The target is the ribosome-associated translation inhibitor RaiA from a Candidatus Woesearchaeota archaeon, possibly a single domain of it: MTDEVITLGGNIELSGFREVEKINNVVINKIVGNYARKFKDSCSNFEKLHLQLKHIGSENKQVELHAKVTDNGKVFASQVVDRNLYFALDAVLKKIKAEIDK

The binder starts as this nanobody: QVQLVESGGGLVQAGDSLRLSCAASGLTDSNYAMGWFRQAPGREREFVASISLSDDNTYGTDSVKGRFAISRDNAKNTMYLQMNSLKPEDTAVYYCAAGYFVLYDDSVDYWGQGTQVTVSS

The two are predicted to dock like this:
Amino acid sequence: MTDEVITLGGNIELSGFREVEKINNVVINKIVGNYARKFKDSCSNFEKLHLQLKHIGSENKQVELHAKVTDNGKVFASQVVDRNLYFALDAVLKKIKAEIDK
Amino acid sequence: QVQLVESGGGLVQAGDSLRLSCAASGLTDSNYAMGWFRQAPGREREFVASISLSDDNTYGTDSVKGRFAISRDNAKNTMYLQMNSLKPEDTAVYYCAAGYFVLYDDSVDYWGQGTQVTVSS
């Protein structure tokens, strides 16, 4: 089964989220969408939010999240590792928001 | 000022097809998306499908994949939901929605008034 990029609501791309979206799409999409709105408000020309999810570590119990926001051609990127997907989502996106706000 | 007006709802039988329309006015920002939500009696309003106004990329929920197709006609500023192989569980009020991110109720900036779709067995 090939990994699929999921395009949410216009300007959000999720890679590697297919299986977690089946189980938890409401919560995941709400967290991601709330941050995407914050990026749109803070960026001078918000273009895209891309998230990539990998399962890593012993028995694939950890998640590694990579996030990129493109604003007027400039790229803001961050990554985190956590056992809790929702903490990882909040943490990785909050780090990018802090970088945009500098 | 953005306005969204749905049409095309009705009473149909299981297995039938129906096409919903949403006429939009005032949507001038290409970063907007449009989409469809539905609300069955006694349930919360749920996302059905979305389409990006900048590149026509679409996303739909698993429960309707392969049966429903979202599209739009930019010249008419109208979005469509083609619903095939309708089931009684598709019975709901269908709402047109618009915003920068059309994902959940709190992400939607503008709502239509809704159109009833009823699918009898």
């Amino acid at each position: 089964m090939t990994d699929e990029v999921i395009t949410l609501g216009g300007n959000i791309e999720l890679s590697g989220f297919r299986e977690v979206e089946k189980i938890n799409n409401v919560v995941i999409n709400k967290i991601v969408g709330n941050y995407a709105r914050k990026f749109k408000d803070s960026c001078s020309n918000f273009e895209k939010l891309h998230l990539q999810l990998k399962h890593i570590g012993s028995e694939n119990k950890q998640v590694e999240l990579h996030a990129k926001v493109t604003d007027n051609g400039k790229v803001f990127a961050s990554q985190v590792v956590d056992r809790n997907l929702y903490f990882a989502l909040d943490a990785v996106l909050k780090k990018i928001k802090a970088e945009i706000d500098k | 000022q953005v306005q969204l007006v749905e049409s095309g709802g009705g009473l149909v039988q299981a297995g039938d097809s129906l096409r919903l329309s949403c006429a939009a006015s005032g949507l001038t920002d290409s970063n907007y998306a449009m989409g469809w939500f539905r609300q069955a009696p006694g349930r919360e309003r749920e996302f059905v499908a979305s389409i990006s106004l900048s590149d026509d990329n679409t996303y739909g929920t698993d429960s309707v994949k392969g049966r429903f197709a979202i599209s739009r006609d930019n010249a008419k500023n109208t979005m469509y939901l083609q619903m095939n192989s309708l089931k009684p569980e598709d019975t709901a009020v269908y709402y047109c929605a618009a915003g920068y991110f059309v994902l959940y109720d709190d992400s939607v900036d503008y709502w239509g008034q809704g159109t009833q779709v009823t699918v009898s067995s």

The site on RaiA combines strand residues I6 to G9, the adjoining G10–N11 loop, a helical face running through N29, G33 and K40, and a loop carrying N45 and F46. Numbering is sequential along each chain rather than by antibody convention. All structures and outcomes here are computed predictions, untested in the lab.

The starting nanobody has no reliably modelled position on RaiA. What happens with N to D at position 31, Y to W at 59 and S to A at 107? This variant, altered in all three binding loops (CDRs), is predicted to bind worse. It has no reliable placement either, so contacts cannot say why. The start remains the running best.

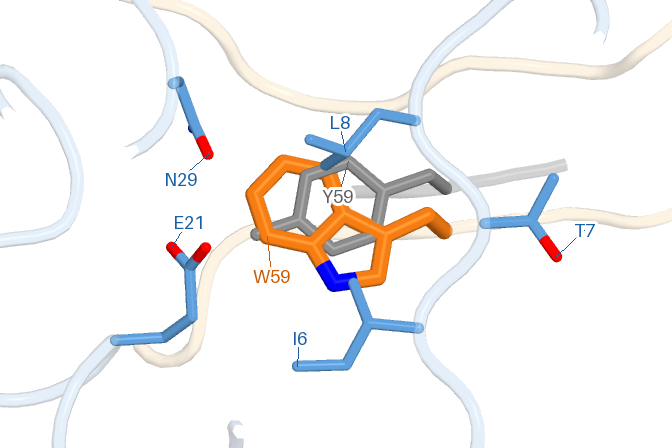
Y to W at position 59, with the old side chain gray, the new one orange, and target residues including I6, T7 and L8 blue. Here and below, any dashes link polar atoms that lie close in one sampled model; the text counts only contacts that most of the models share.

What about N to R at position 31, L to G at 103 and D to G at 106? The result is expected to be a far stronger binder and becomes the running best. A defined interface appears. In CDR1, R31 pairs backbones with target N11 and hydrogen-bonds to N45 and the F46 backbone. In CDR3, the backbones of G103 and G106 bond to target N29 and R37, respectively. Glycine may let the loop approach the helix more closely, though no swap can be credited alone.

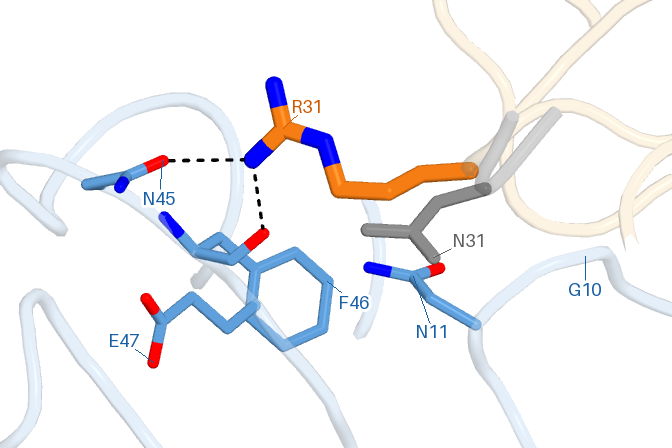
N to R at position 31 near target N11, N45 and F46, with the old binder overlaid on the new pose.

How does the nanobody fare with A to Y at position 33, Y to E at 104 and D to H at 109? Predicted binding is far worse, and the variant is dropped. Previously, A33 sat against target G9, Y104 lay along N29 and K30, and D109 formed a salt bridge with K40. With all three replaced, no convincing complex remains, and any of them could be responsible.

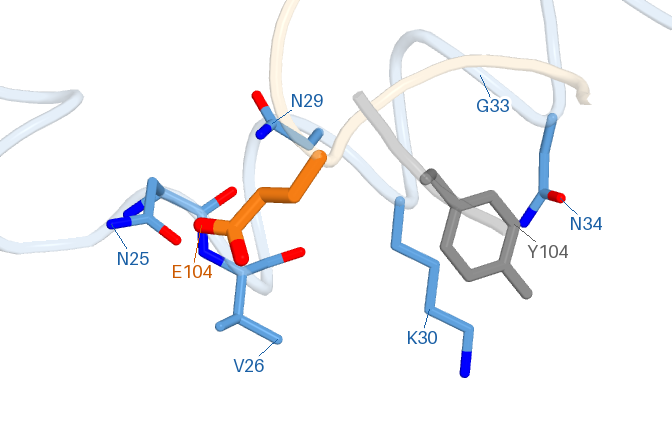
Y to E at position 104, overlaid on the earlier pose beside target N29 and K30.

What does S to Y at position 107 do alone? It is predicted to strengthen binding and joins the running best. Serine touched only target G33, while tyrosine spreads across K30, G33, N34 and R37. Glycine leaves an open patch on a helix, which a flat ring plausibly covers well. Elsewhere, binder S52 gains a hydrogen bond to the target's G10 backbone and K65 a salt bridge with E4, while some contacts lapse, including binder Y32's bond to K40.

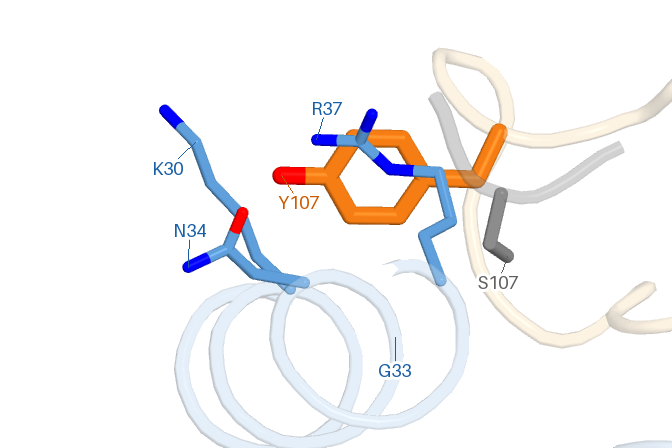
S to Y at position 107 beside target K30, G33, N34 and R37.

And Y to F at position 32 with S to N at 52? This variant is expected to be a weaker binder and is set aside. Either ring at 32 merely grazes target G10. N52 still touches G10 but lacks serine's hydrogen bond, which seems the likelier cost.

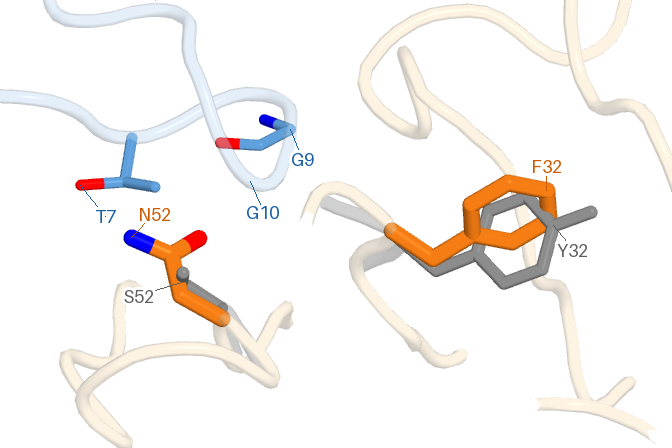
S to N at position 52 and Y to F at 32, near target T7, G9 and G10.

What comes of Y to W at position 32 with F to Y at 101? The pair is predicted to bind better, and both swaps carry forward. W32 stays at the fringe of target G10. Y101 retains phenylalanine's contacts with target L8, I12, V32 and G33, and adds hydrogen bonds to the N29 and G33 backbone. A hydroxyl anchoring the ring in this greasy patch could explain the gain, although W32 may contribute.

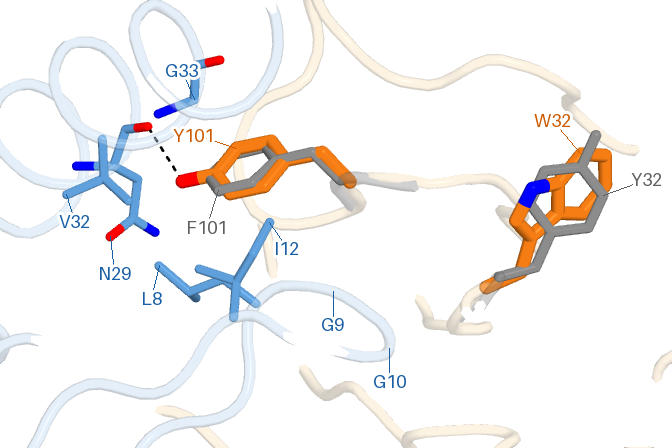
F to Y at position 101 and Y to W at 32, with target L8, G10, I12, N29, V32 and G33.

How about S to R at position 52? This swap is predicted to weaken binding, so serine stays. Arginine gains a salt bridge with target E13, but positions 52 and 54 both lose their bonds to the G10 backbone, and binder F47 loses touch with target L8. The charge pair and new hydrogen bonds elsewhere apparently fail to compensate.

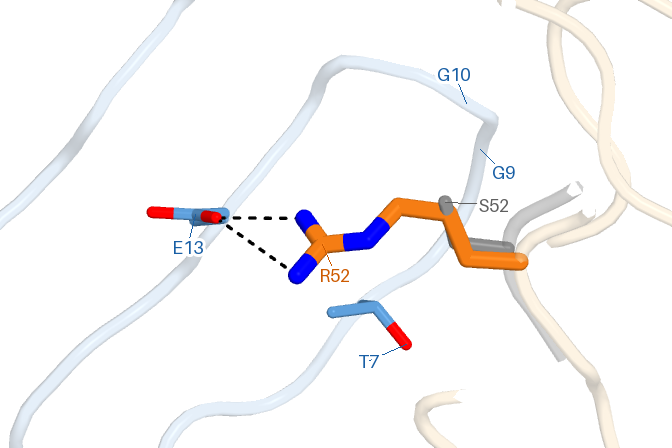
S to R at position 52 near target G10 and E13.

What follows from Y to Q at position 101? The variant is expected to be a far weaker binder, with no dependable placement. Glutamine can hydrogen-bond, but presumably cannot replace a ring against target L8, I12 and V32. Tyrosine stays.

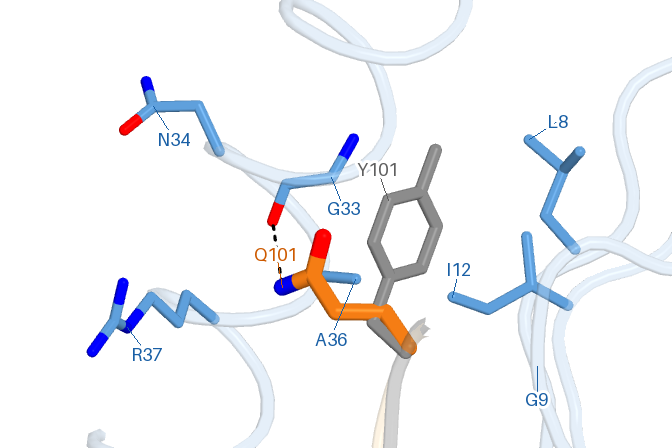
Y to Q at position 101 near target L8, I12 and G33.

Back in CDR2, what does S to Q at position 52 do? It is predicted to bind far worse and is discarded. Glutamine trades serine's bond to target G10 for bonds to N11 and the G9 backbone. Binder S54 also loses its G10 bond and A33 its contact with G9, though Y59 and Y100 gain contacts. A longer side chain may disturb the close fit here, but the contacts don't explain so large a drop.

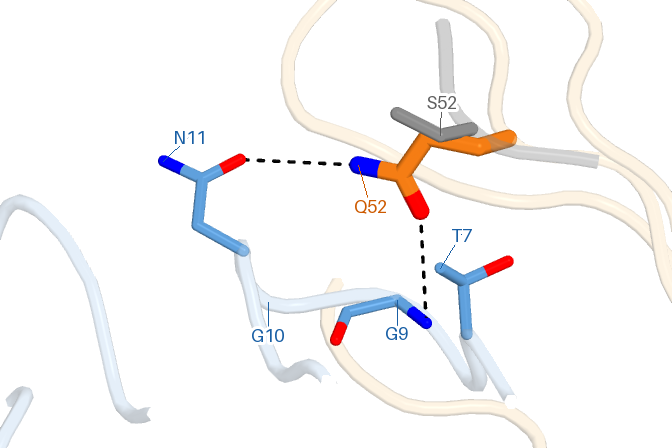
S to Q at position 52 near target G9, G10 and N11.

What if S to Y at position 50 accompanies Y to F at 104? Together they are predicted to weaken binding greatly, and neither is kept. S50 had bonded to the target's T7 backbone, and Y104 had rested against V26, N29 and K30. The variant cannot be placed reliably. Crowding at 50 is plausible, but cannot be separated from losing the hydroxyl at 104.

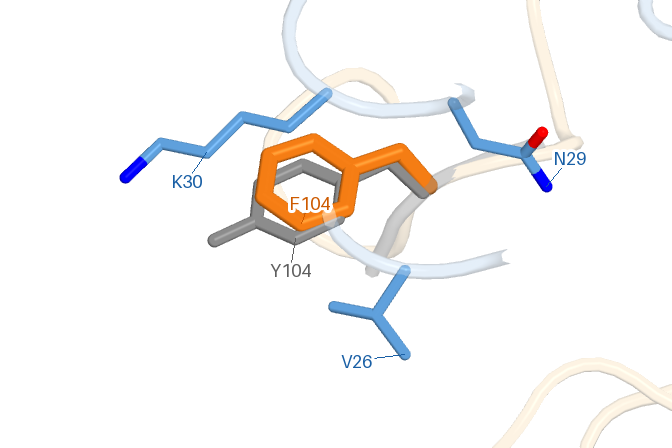
Y to F at position 104, overlaid on the earlier pose beside target V26, N29 and K30.

How does Y to N at position 101 compare with the running best? It is predicted to bind far worse and is left behind. No clear binding arrangement survives, probably because a short, polar amide cannot cover the nonpolar patch that tyrosine occupied.

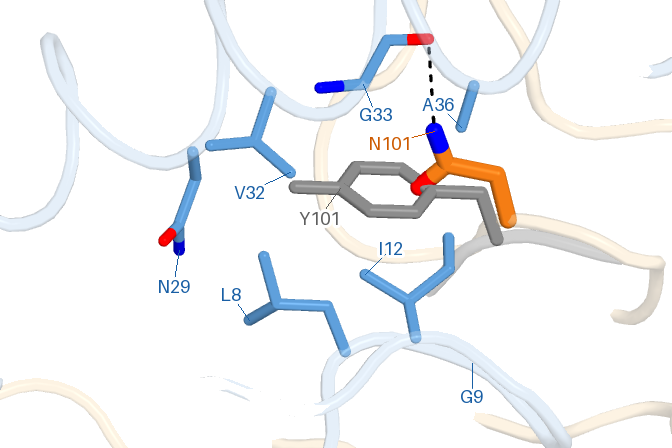
Y to N at position 101 near target L8, I12 and V32.

What about a larger ring, Y to W at position 107? The expected result is a weaker binder, so Y107 remains. Tryptophan touches the same target residues and even adds a hydrogen bond to the K30 backbone. The contacts leave this loss unexplained.

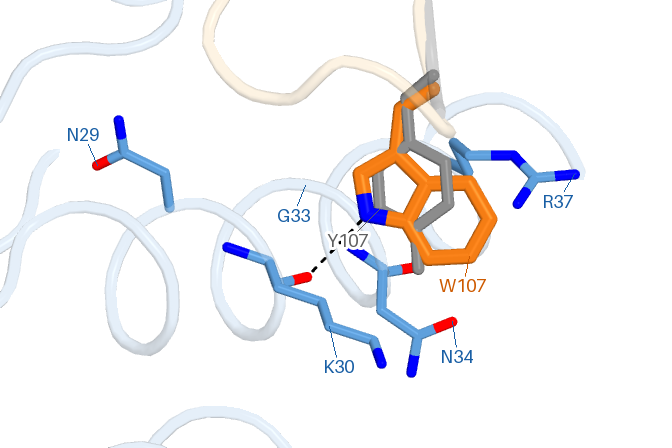
Y to W at position 107 beside target K30, G33, N34 and R37.

Where do R to Y at position 31 and Y to R at 101 lead? Predicted binding is much weaker, and both are rejected. The variant replaces the arginine that bonded to target N45 and F46 along with the ring between strand and helix, and has no trustworthy placement. Either loss could matter.

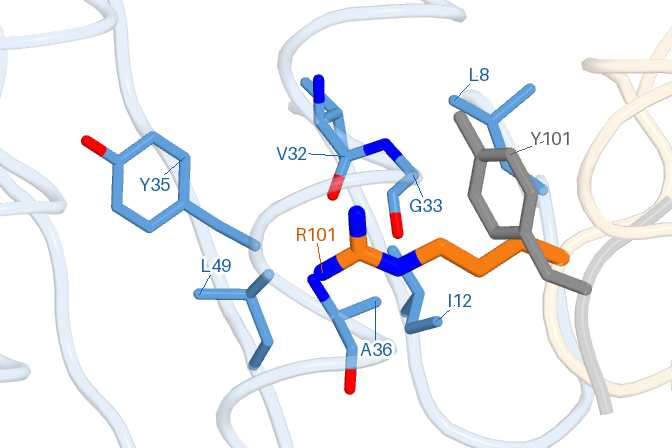
Y to R at position 101, overlaid on the earlier pose near target L8, I12 and V32.

What happens with Y to L at position 100 and Y to W at 101? This variant is predicted to bind far worse, leaving the running best unchanged. L100 still touches target K40 and F46 and reaches A36, but loses tyrosine's hydrogen bond and contact with N11. W101 occupies the nonpolar patch and bonds to the N29 backbone, but no longer to G33. The lost bonds may matter, though the swaps' effects cannot be separated.

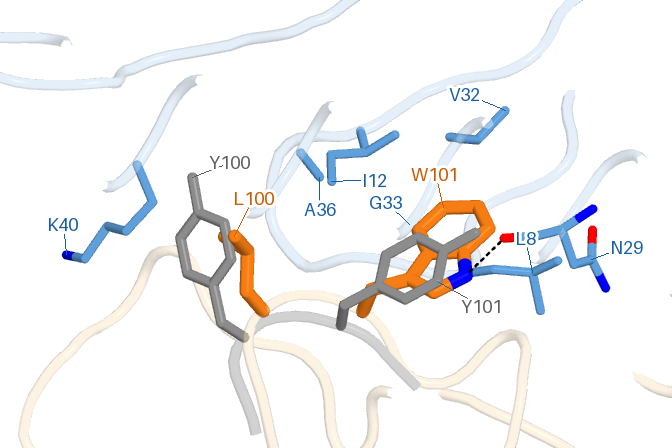
Y to W at position 101 and Y to L at 100, with target L8, N29, G33, A36 and K40.

And N to E at position 57, Y to F at 100 and Y to R at 101? The trio is predicted to weaken binding sharply and is dropped. N57 only brushed target T7 and E13, whereas both tyrosines combined packing with hydrogen bonds. No credible complex remains to show which change matters most.

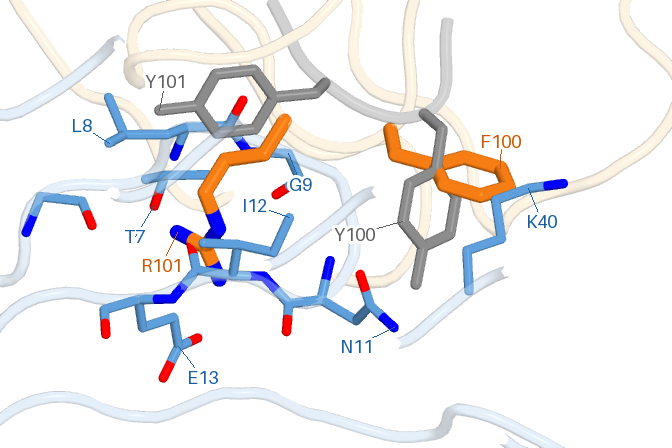
Y to R at position 101 and Y to F at 100, overlaid on the earlier pose near target L8, N11, I12 and K40.

What does Y to R at position 101 do by itself? It is expected to make a far weaker binder, again without a reliable placement, and is not kept. A charged side chain probably suits target L8, I12 and V32 poorly. This swap alone could account for both earlier losses that included it, so its companion swaps cannot be judged.

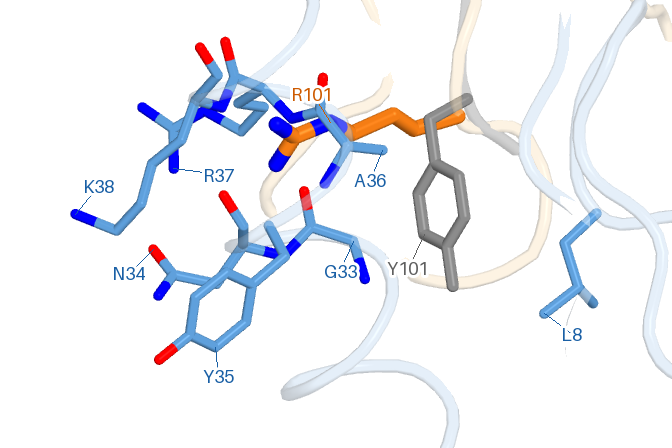
Y to R at position 101, overlaid on the earlier pose near target L8, G33 and A36.

The overall best design carries R31, W32, Y101, G103, G106 and Y107: QVQLVESGGGLVQAGDSLRLSCAASGLTDSRWAMGWFRQAPGREREFVASISLSDDNTYGTDSVKGRFAISRDNAKNTMYLQMNSLKPEDTAVYYCAAGYYVGYDGYVDYWGQGTQVTVSS

It is predicted to bind far better than the start, with moderate confidence in the modelled interface.

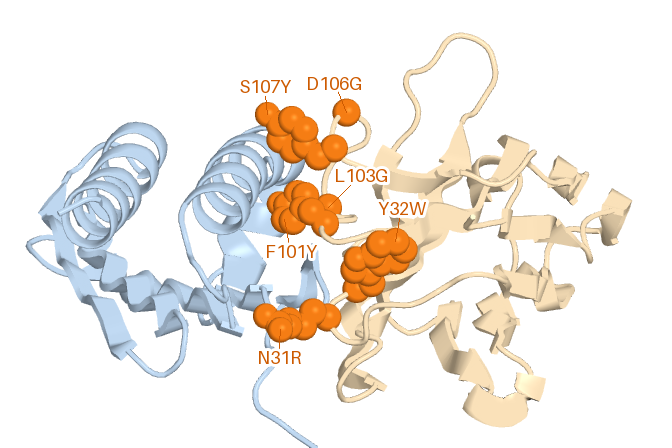
The final complex, with the target pale blue, the binder pale orange and side chains that differ from the start as orange spheres.

So what does RaiA want from a binder? The predictions favor a tyrosine-rich CDR3 spanning strand and helix. Binder Y101 covers the target's L8, I12 and V32 patch while bonding to the helix backbone. Y107 lies over target G33, where it outperforms serine and tryptophan, and Y100 and Y104 extend the interface toward target F46 and V26. The backbones of V102 and G103 pair with target L8. Glycines at 103 and 106 and arginine at 31 are favored as a group, while W32 makes little contact.

Along the target's T7 to G10 stretch, the favored design keeps small side chains: A33 and the hydrogen-bonding serines at 50, 52 and 54. The clearest things to avoid are longer side chains at 52 and an amide or arginine at 101. Even a new salt bridge or hydrogen bond can come with weaker predicted binding, so judge each alongside the contacts it displaces.